Reading a nanobody interface on a minor tail protein, one mutant at a time

The starting design is a nanobody, a single antibody domain, modelled against a patch of strands and short loops on a minor tail protein. All the structures and binding effects described here are computed estimates that only experiments could confirm. Residues are numbered sequentially along each chain, without an antibody numbering scheme.

The target sequence, which may be one domain of the protein, is: MSRRLPASDPRVVGGTYFSGYWRMEYVVLEMDTVGDLTWFTVGWQDDRITTHCTAWDPRRDRVISQPSP

The starting binder is: QVQLQESGGGLVQAGGSLRLSCAASGSISSILLTGWYRQAPGKEREFVAAISSRGNIAYADSVKGRFTISRDNAKNTVYLQMNSLKPEDTAVYYCAVVLKSNLSLLYWGQGTQVTVSS

Structure prediction before any mutation:
Amino acid sequence: MSRRLPASDPRVVGGTYFSGYWRMEYVVLEMDTVGDLTWFTVGWQDDRITTHCTAWDPRRDRVISQPSP
Amino acid sequence: QVQLQESGGGLVQAGGSLRLSCAASGSISSILLTGWYRQAPGKEREFVAAISSRGNIAYADSVKGRFTISRDNAKNTVYLQMNSLKPEDTAVYYCAVVLKSNLSLLYWGQGTQVTVSS
Repeated sequence: MSRRLPASDPRVVGGTYFSGYWRMEYVVLEMDTVGDLTWFTVGWQDDRITTHCTAWDPRRDRVISQPSP
Repeated sequence: QVQLQESGGGLVQAGGSLRLSCAASGSISSILLTGWYRQAPGKEREFVAAISSRGNIAYADSVKGRFTISRDNAKNTVYLQMNSLKPEDTAVYYCAVVLKSNLSLLYWGQGTQVTVSS
């Protein structure tokens, strides 16, 4: 599946990030591009799994860790 | 530390079924969710399904309606029931866990081969 994230969006499968909007850490389980949007299936700190197409906000979002190449 | 052991792979005709198992041992209380991934030759590893300790479930679109993920807490085992198998499901299937303390998708087992003949 091709991925079409903007160059400024650092997210990869297996990476862990902080959402400024949700104020919670999450891990990316899957990224799937449908049309012009990339959908993220994520596991949250509070034990939920959800799917979102929320854009990366570099002002409030943070990289926590990423998988080794 | 968590140790994972996959089993249940094999050779099956198209349209057939297999059930994969992922048995976890060690520090299993630290698991937030368990997922299945697969990798076919020459392709990137792709998400198949995940189940959280709370019971939330997600599937990749390519397997919805054919695959079912479930958990047996008494055995600390997560299952992937694969029905209506297609040749494109041929891959090595890996289970992986995400830990509560360090939301890292860090560890996979050795994998189990699934081969679907046409």

The binder's CDR2 loop sits against the target's D46 to I49 stretch. Binder S52, S53 and R54 all hydrogen bond to target D47, while binder N56 lies against target I49 and bonds to its backbone. From CDR1, L32 rests on target D47, and L33 on target L29 and I49. The framework joins in, with Y37 bonding to the backbone of target L29 and F47 covering target L29 and E30.

In CDR3, V98 meets target V27, L105 meets target G14, and L103 nestles among target T16, E25, Y26 and Q45, with a backbone hydrogen bond to T16. Like charges approach each other where binder R54 nears target R48 and binder D61 nears target D32. Each mutant is compared with the baseline, meaning the best design so far, and every substitution is in the binder.

The I51->V mutant is expected to bind on par with the baseline. This CDR2 residue only grazes target I49, whether it is isoleucine or valine. Both are hydrophobic and branched close to the backbone, so the missing carbon probably matters little. With nothing gained, I51 stays.

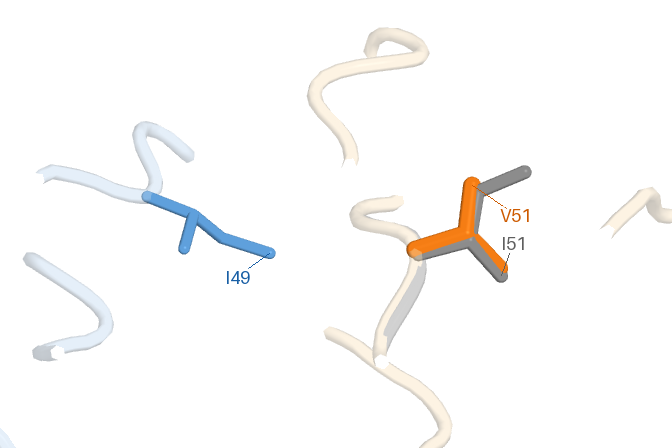
I51->V beside target I49, with the old side chain in gray, the new one in orange and target residues in blue. Each close-up shows one of several predicted models, with close polar atoms joined by dashes; the text goes by what most predictions agree on, which may be fewer bonds.

The L105->S mutant is predicted to bind less tightly than the baseline. The CDR3 leucine lies over target G14, and with serine the binder has no reliable modelled placement. Glycine has no side chain, which leaves a flat spot that a leucine can cover. A small polar serine probably cannot do the same, and L105 is kept.

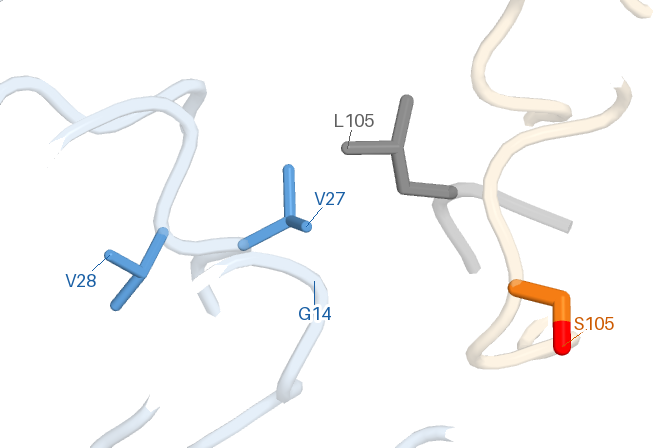
L105->S, overlaid on the baseline pose, with target G14, V27 and V28.

In the calculations, A58->V is predicted to weaken binding. The CDR2 alanine makes only glancing contact with target T41 and I49, and the valine mutant cannot be positioned with confidence. A light contact does not always mean spare room, and a branched side chain may crowd this spot. The alanine remains.

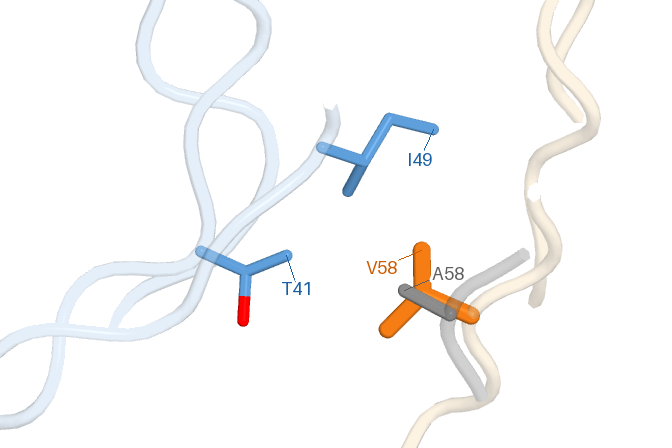
A58->V near target T41 and I49.

With S53->R in place, the binder is expected to outbind the baseline. The serine hydrogen bonds to target D47 through both side chain and backbone, whereas the arginine only brushes it in this model. Nearby, binder N56 moves its hydrogen bond from the backbone of target I49 to that of D47. Binder A58 settles against target I49, and binder L103 reaches target V27. A positive charge plausibly suits the neighborhood of D46 and D47, though the gain could also come from these small adjustments. R53 enters the baseline.

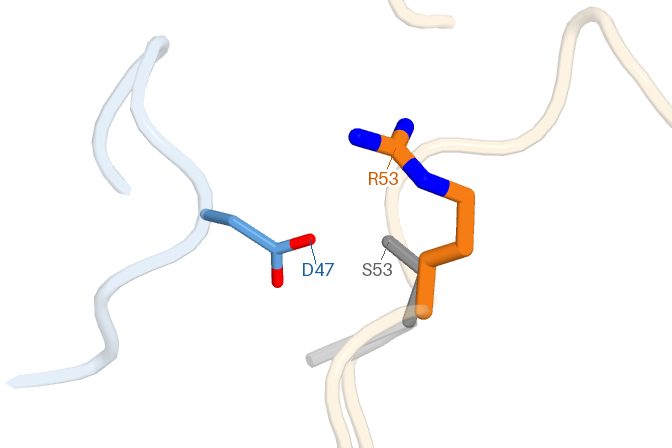
S53->R next to target D47.

Together, L106->F and Y107->F produce tighter predicted binding than the baseline. CDR3 position 106 has no lasting contact with the target before or after, and position 107 gives up a faint touch on target V13. Binder A58 also loses its packing against target I49. The contacts do not explain the gain, and neither substitution can be credited alone. Both are carried forward.

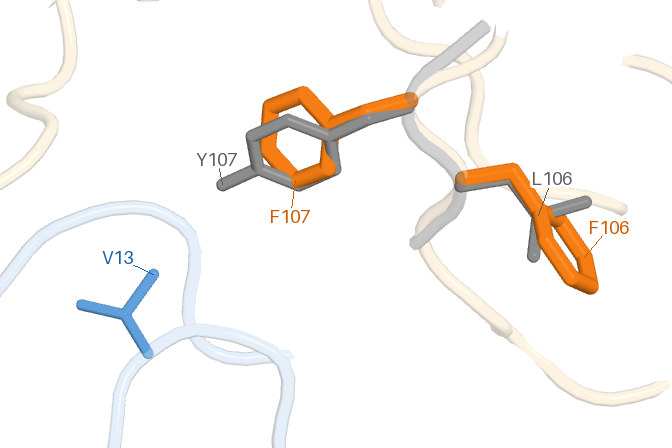
L106->F and Y107->F, shown with target V13.

The R53->S mutant, which restores the original serine, is predicted to bind far worse. In the current baseline, R53 forms a salt bridge and a backbone hydrogen bond with target D47, while serine offers only hydrogen bonding. Binder S52 loses a hydrogen bond to D47 as well. Binder R54 gives up its own salt bridge and backbone bond there, bonding instead to the backbone of target D46 and lying against the like-charged target R48. The arginine at 53 seems to help organize the loop around D47, and it stays.

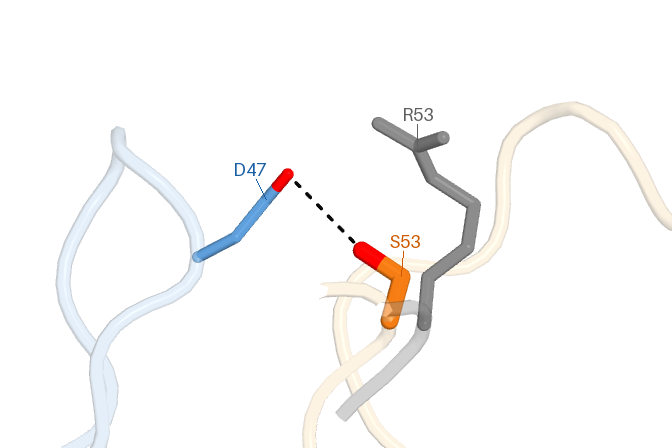
R53->S next to target D47.

The N56->V mutant is expected to bind much more weakly than the baseline. The asparagine hydrogen bonds to the backbone of target D47 and leans on target I49, but with valine no dependable binding arrangement emerges. Valine might seem a natural partner for isoleucine, yet its side chain cannot hydrogen bond. The exposed target backbone here probably needs a polar partner, so the substitution is dropped.

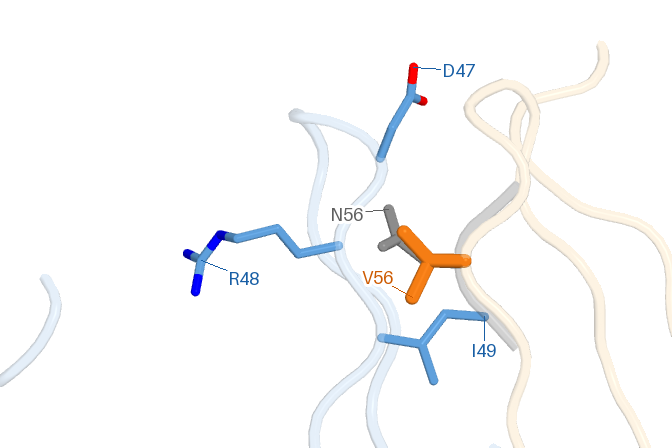
N56->V with target D47, R48 and I49.

The S52->E mutant is predicted to bind far less tightly than the baseline. This CDR2 serine fits closely against target D47 and I49, bonding to both the side chain and the backbone of D47. The glutamate mutant has no trustworthy modelled pose. A longer, negative side chain would likely crowd the site and repel the aspartate, while giving up the hydroxyl that donates hydrogen bonds. S52 is retained.

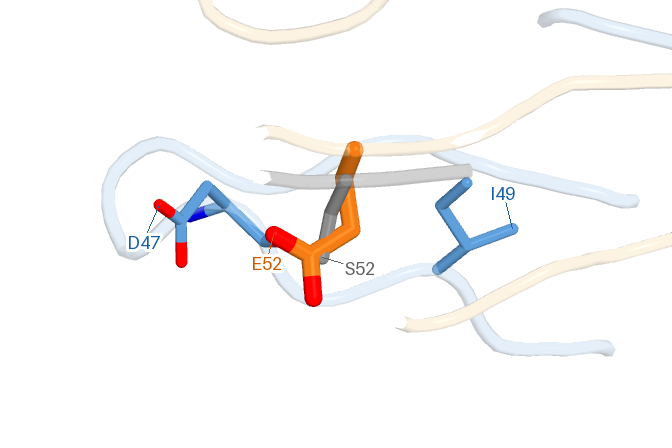
S52->E with target D47 and I49.

L103->T is computed to weaken binding sharply. The leucine is cradled by target T16, E25, Y26, V27 and Q45, and its backbone bonds to T16. With threonine the whole pose shifts, leaving this residue just skimming target S65. Binder L32 and S52 lose their packing at the D47 end of the site. New contacts, including binder S104 with target S65 and binder F106 with target G14, evidently do not compensate. Threonine is probably too short and polar to anchor CDR3, and leucine stays.

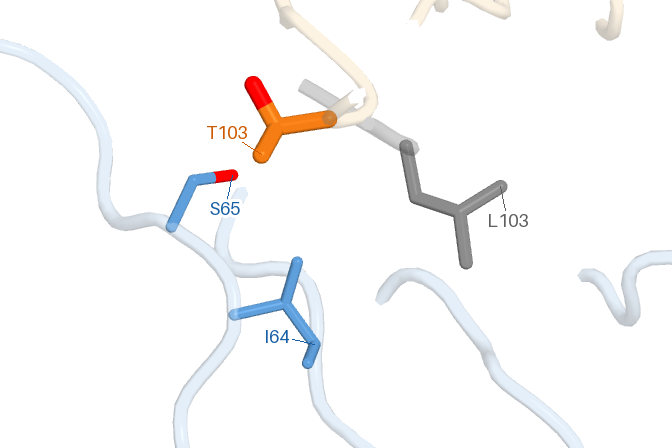
L103->T, with the earlier binder overlaid on the mutant's pose, near target I64 and S65.

With L32->Y in place, the modelled binder appears to underperform the baseline. The CDR1 leucine simply rests on target D47, whereas tyrosine lies against both Q45 and D47 and bonds to their backbones. Binder N56 and A58 also gain contacts, although binder S52 loses its packing against D47. The ring may disturb the neighboring CDR2 fit, but the contacts do not settle the matter. A richer set of interactions need not make a better design, and L32 is kept.

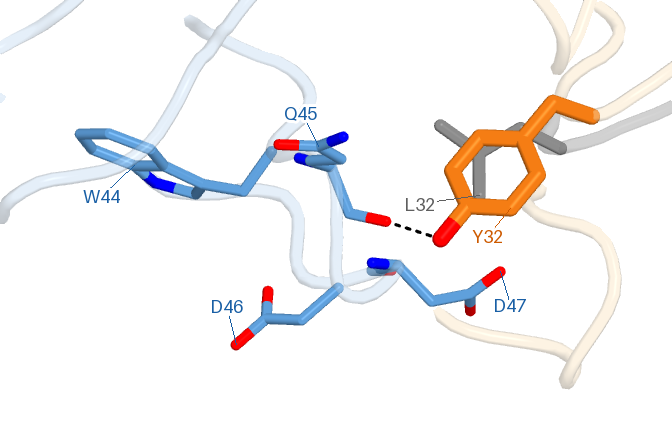
L32->Y beside target W44, Q45, D46 and D47.

Compared with the baseline, L103->E produces much looser predicted binding. In place of the leucine's snug fit among target T16, E25, Y26, V27 and Q45, the calculation finds no convincing placement for the binder. Glutamate would bring a negative charge into a partly buried site next to target E25, which is likely costly. The baseline is unchanged.

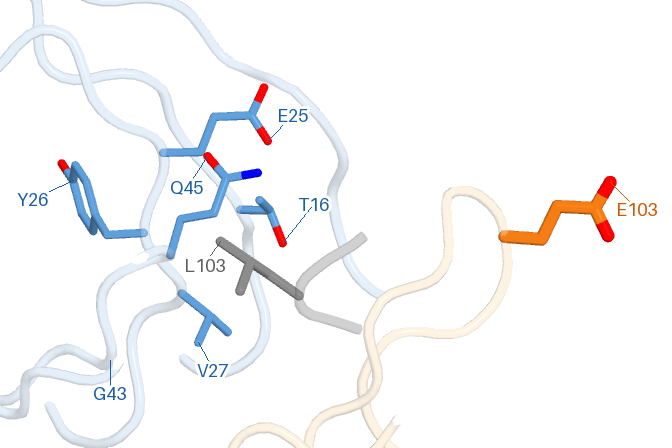
L103->E, overlaid on the baseline pose, with target T16, E25, Y26, V27, G43 and Q45.

The N56->D mutant probably binds better, by the computed estimate. Aspartate keeps the packing against target I49 and hydrogen bonds to the I49 backbone, where asparagine was bonding to that of D47. Binder R54 loses its salt bridge with target D47 and moves against target R48, and binder S52 loses its bond to the D47 side chain. Aspartate preserves the size and polarity of asparagine, can accept a bond from a backbone NH, and may ease the crowding of positive charge around R54 and R48. D56 joins the baseline.

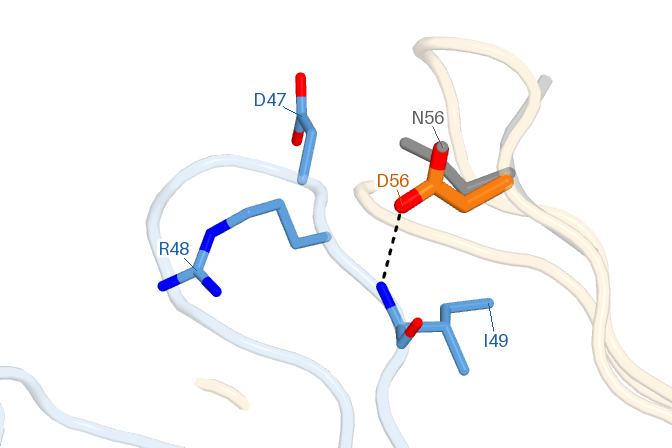
N56->D with target D47, R48 and I49.

The L32->W mutant is predicted to show weaker binding than the baseline. Tryptophan lies against target Q45 and gives up the leucine's contact with target D47. Both aromatic residues tried here reach toward Q45 and both fare worse, which suggests that a compact aliphatic side chain fits this edge better. L32 stays.

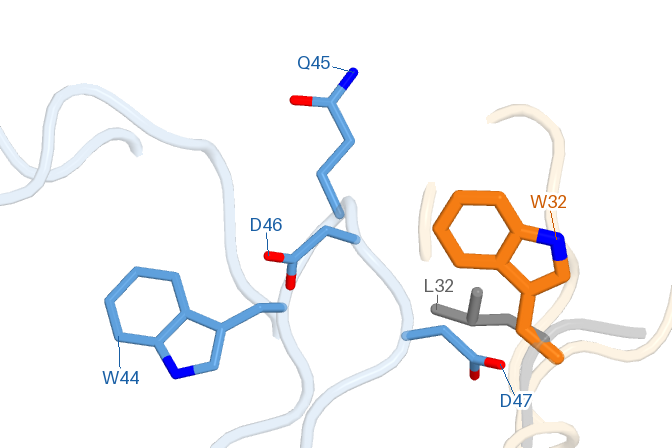
L32->W beside target W44, Q45, D46 and D47.

The double mutant carrying I51->L and L103->I is expected to bind less tightly than the baseline. Position 51 still only grazes target I49. Isoleucine at 103 keeps most of the leucine's neighbors and makes a backbone hydrogen bond to target T16, which the current baseline lacks, but it loses touch with target E25. Its different branching may fill the site less well, though an effect of L51 cannot be excluded. Neither substitution is kept.

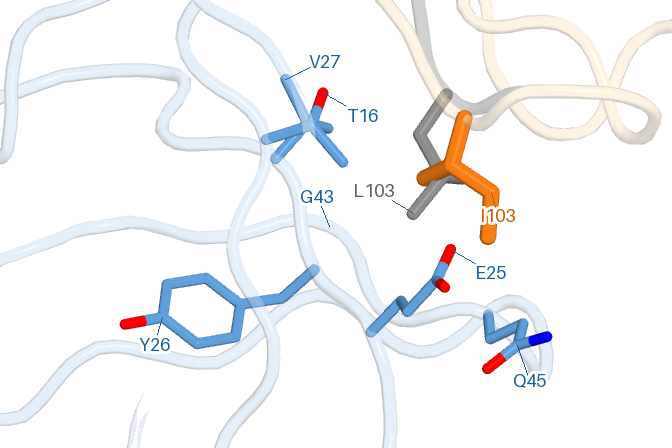
L103->I with target T16, E25, Y26, V27, G43 and Q45.

In the calculations, K100->T combined with L103->H is predicted to weaken binding. CDR3 position 100 has no persistent target contact as either residue. Histidine at 103 makes the backbone bond to target T16 and touches T16 and Q45, but loses E25, Y26 and V27. Binder R53 regains a salt bridge with target D47, which is not enough. The poorer packing at 103 is the likelier cause, although the two substitutions are not tested separately, and both are dropped.

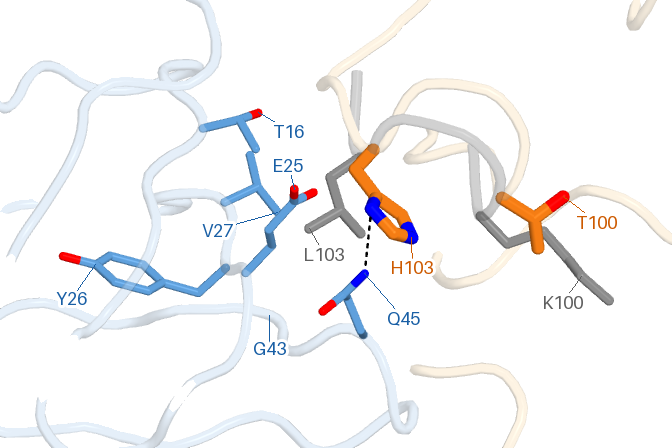
K100->T and L103->H, shown with target T16, E25, Y26, V27, G43 and Q45.

With L32->S and I51->P in place, the binder is expected to fall far short of the baseline. L32 had rested on target D47 and I51 had lightly touched target I49, but the mutant settles into no reliable pose. Serine removes hydrophobic bulk, and proline may distort the strand leading into CDR2. Either could be responsible, and neither is carried forward.

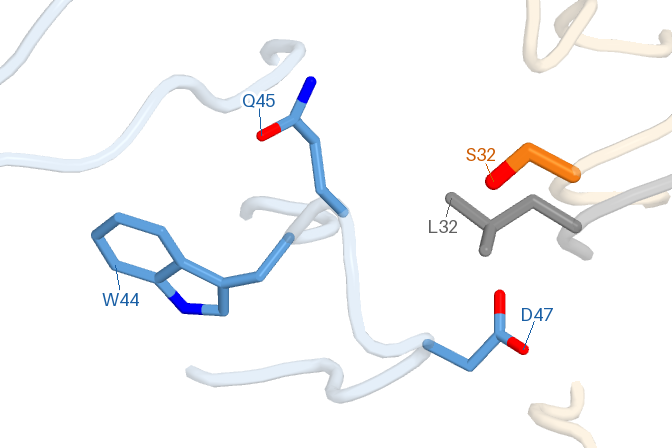
L32->S with target W44, Q45 and D47.

L32->G together with D56->L produces much looser predicted binding than the baseline. The baseline has L32 against target D47 and D56 packed and hydrogen bonded at target I49, while the mutant's position on the target is uncertain. Glycine removes a side chain entirely, and leucine cannot make the polar bond at 56. This echoes the valine result at that position, though the blame cannot be divided here. Both substitutions are discarded.

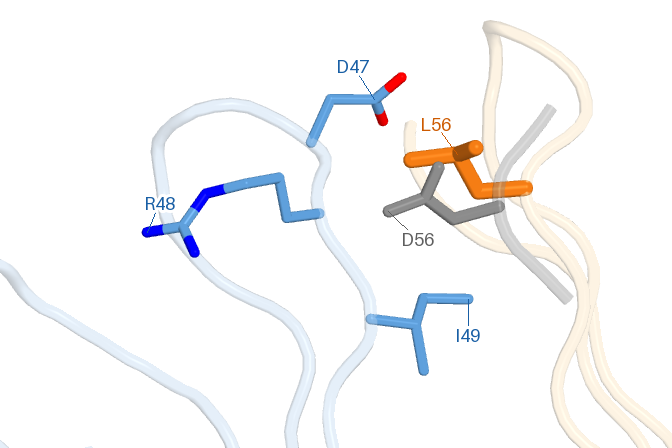
D56->L with target D47, R48 and I49.

The best design overall carries S53->R, N56->D, L106->F and Y107->F. It is predicted to bind far better than the start, with moderate confidence in the modelled interface.

Its sequence is: QVQLQESGGGLVQAGGSLRLSCAASGSISSILLTGWYRQAPGKEREFVAAISRRGDIAYADSVKGRFTISRDNAKNTVYLQMNSLKPEDTAVYYCAVVLKSNLSLFFWGQGTQVTVSS

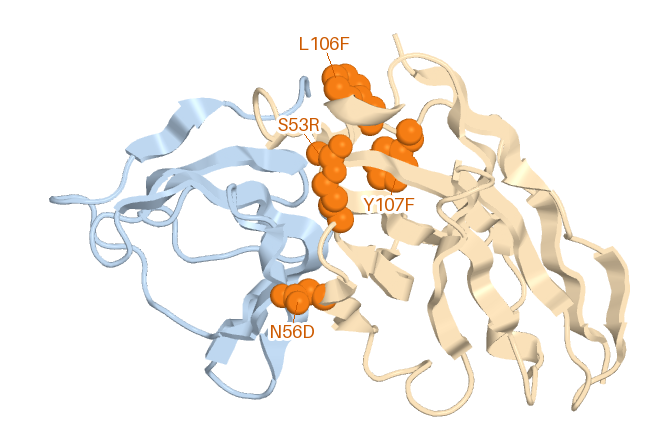
The final complex, with the target in pale blue, the binder in pale orange and the side chains that differ from the start as orange spheres.

The predictions favor a binder that meets this target with a polar CDR2 and a hydrophobic CDR3. Against target D47 to I49, they favor a small serine at binder position 52, arginine at 53, and a short polar residue at 56, with aspartate ahead of asparagine. R53 is preferred to serine even though its salt bridge comes and goes and is absent from the final model. In CDR3, leucine at 103 best suits the site formed by target T16, E25, Y26, V27 and Q45, and leucine at 105 covers target G14. The phenylalanine pair at 106 and 107 is favored for reasons the contacts do not reveal.

Around these, the predictions favor keeping leucine at 32 and alanine at 58, while 51 tolerates valine. Binder L33, Y37, F47, R54 and V98 also carry the modelled interface, but their alternatives are untested. The changes to avoid are glutamate at 52 or 103, short polar residues in place of the CDR3 leucines at 103 and 105, a hydrophobic residue at 56, valine at 58, and large aromatic rings at 32.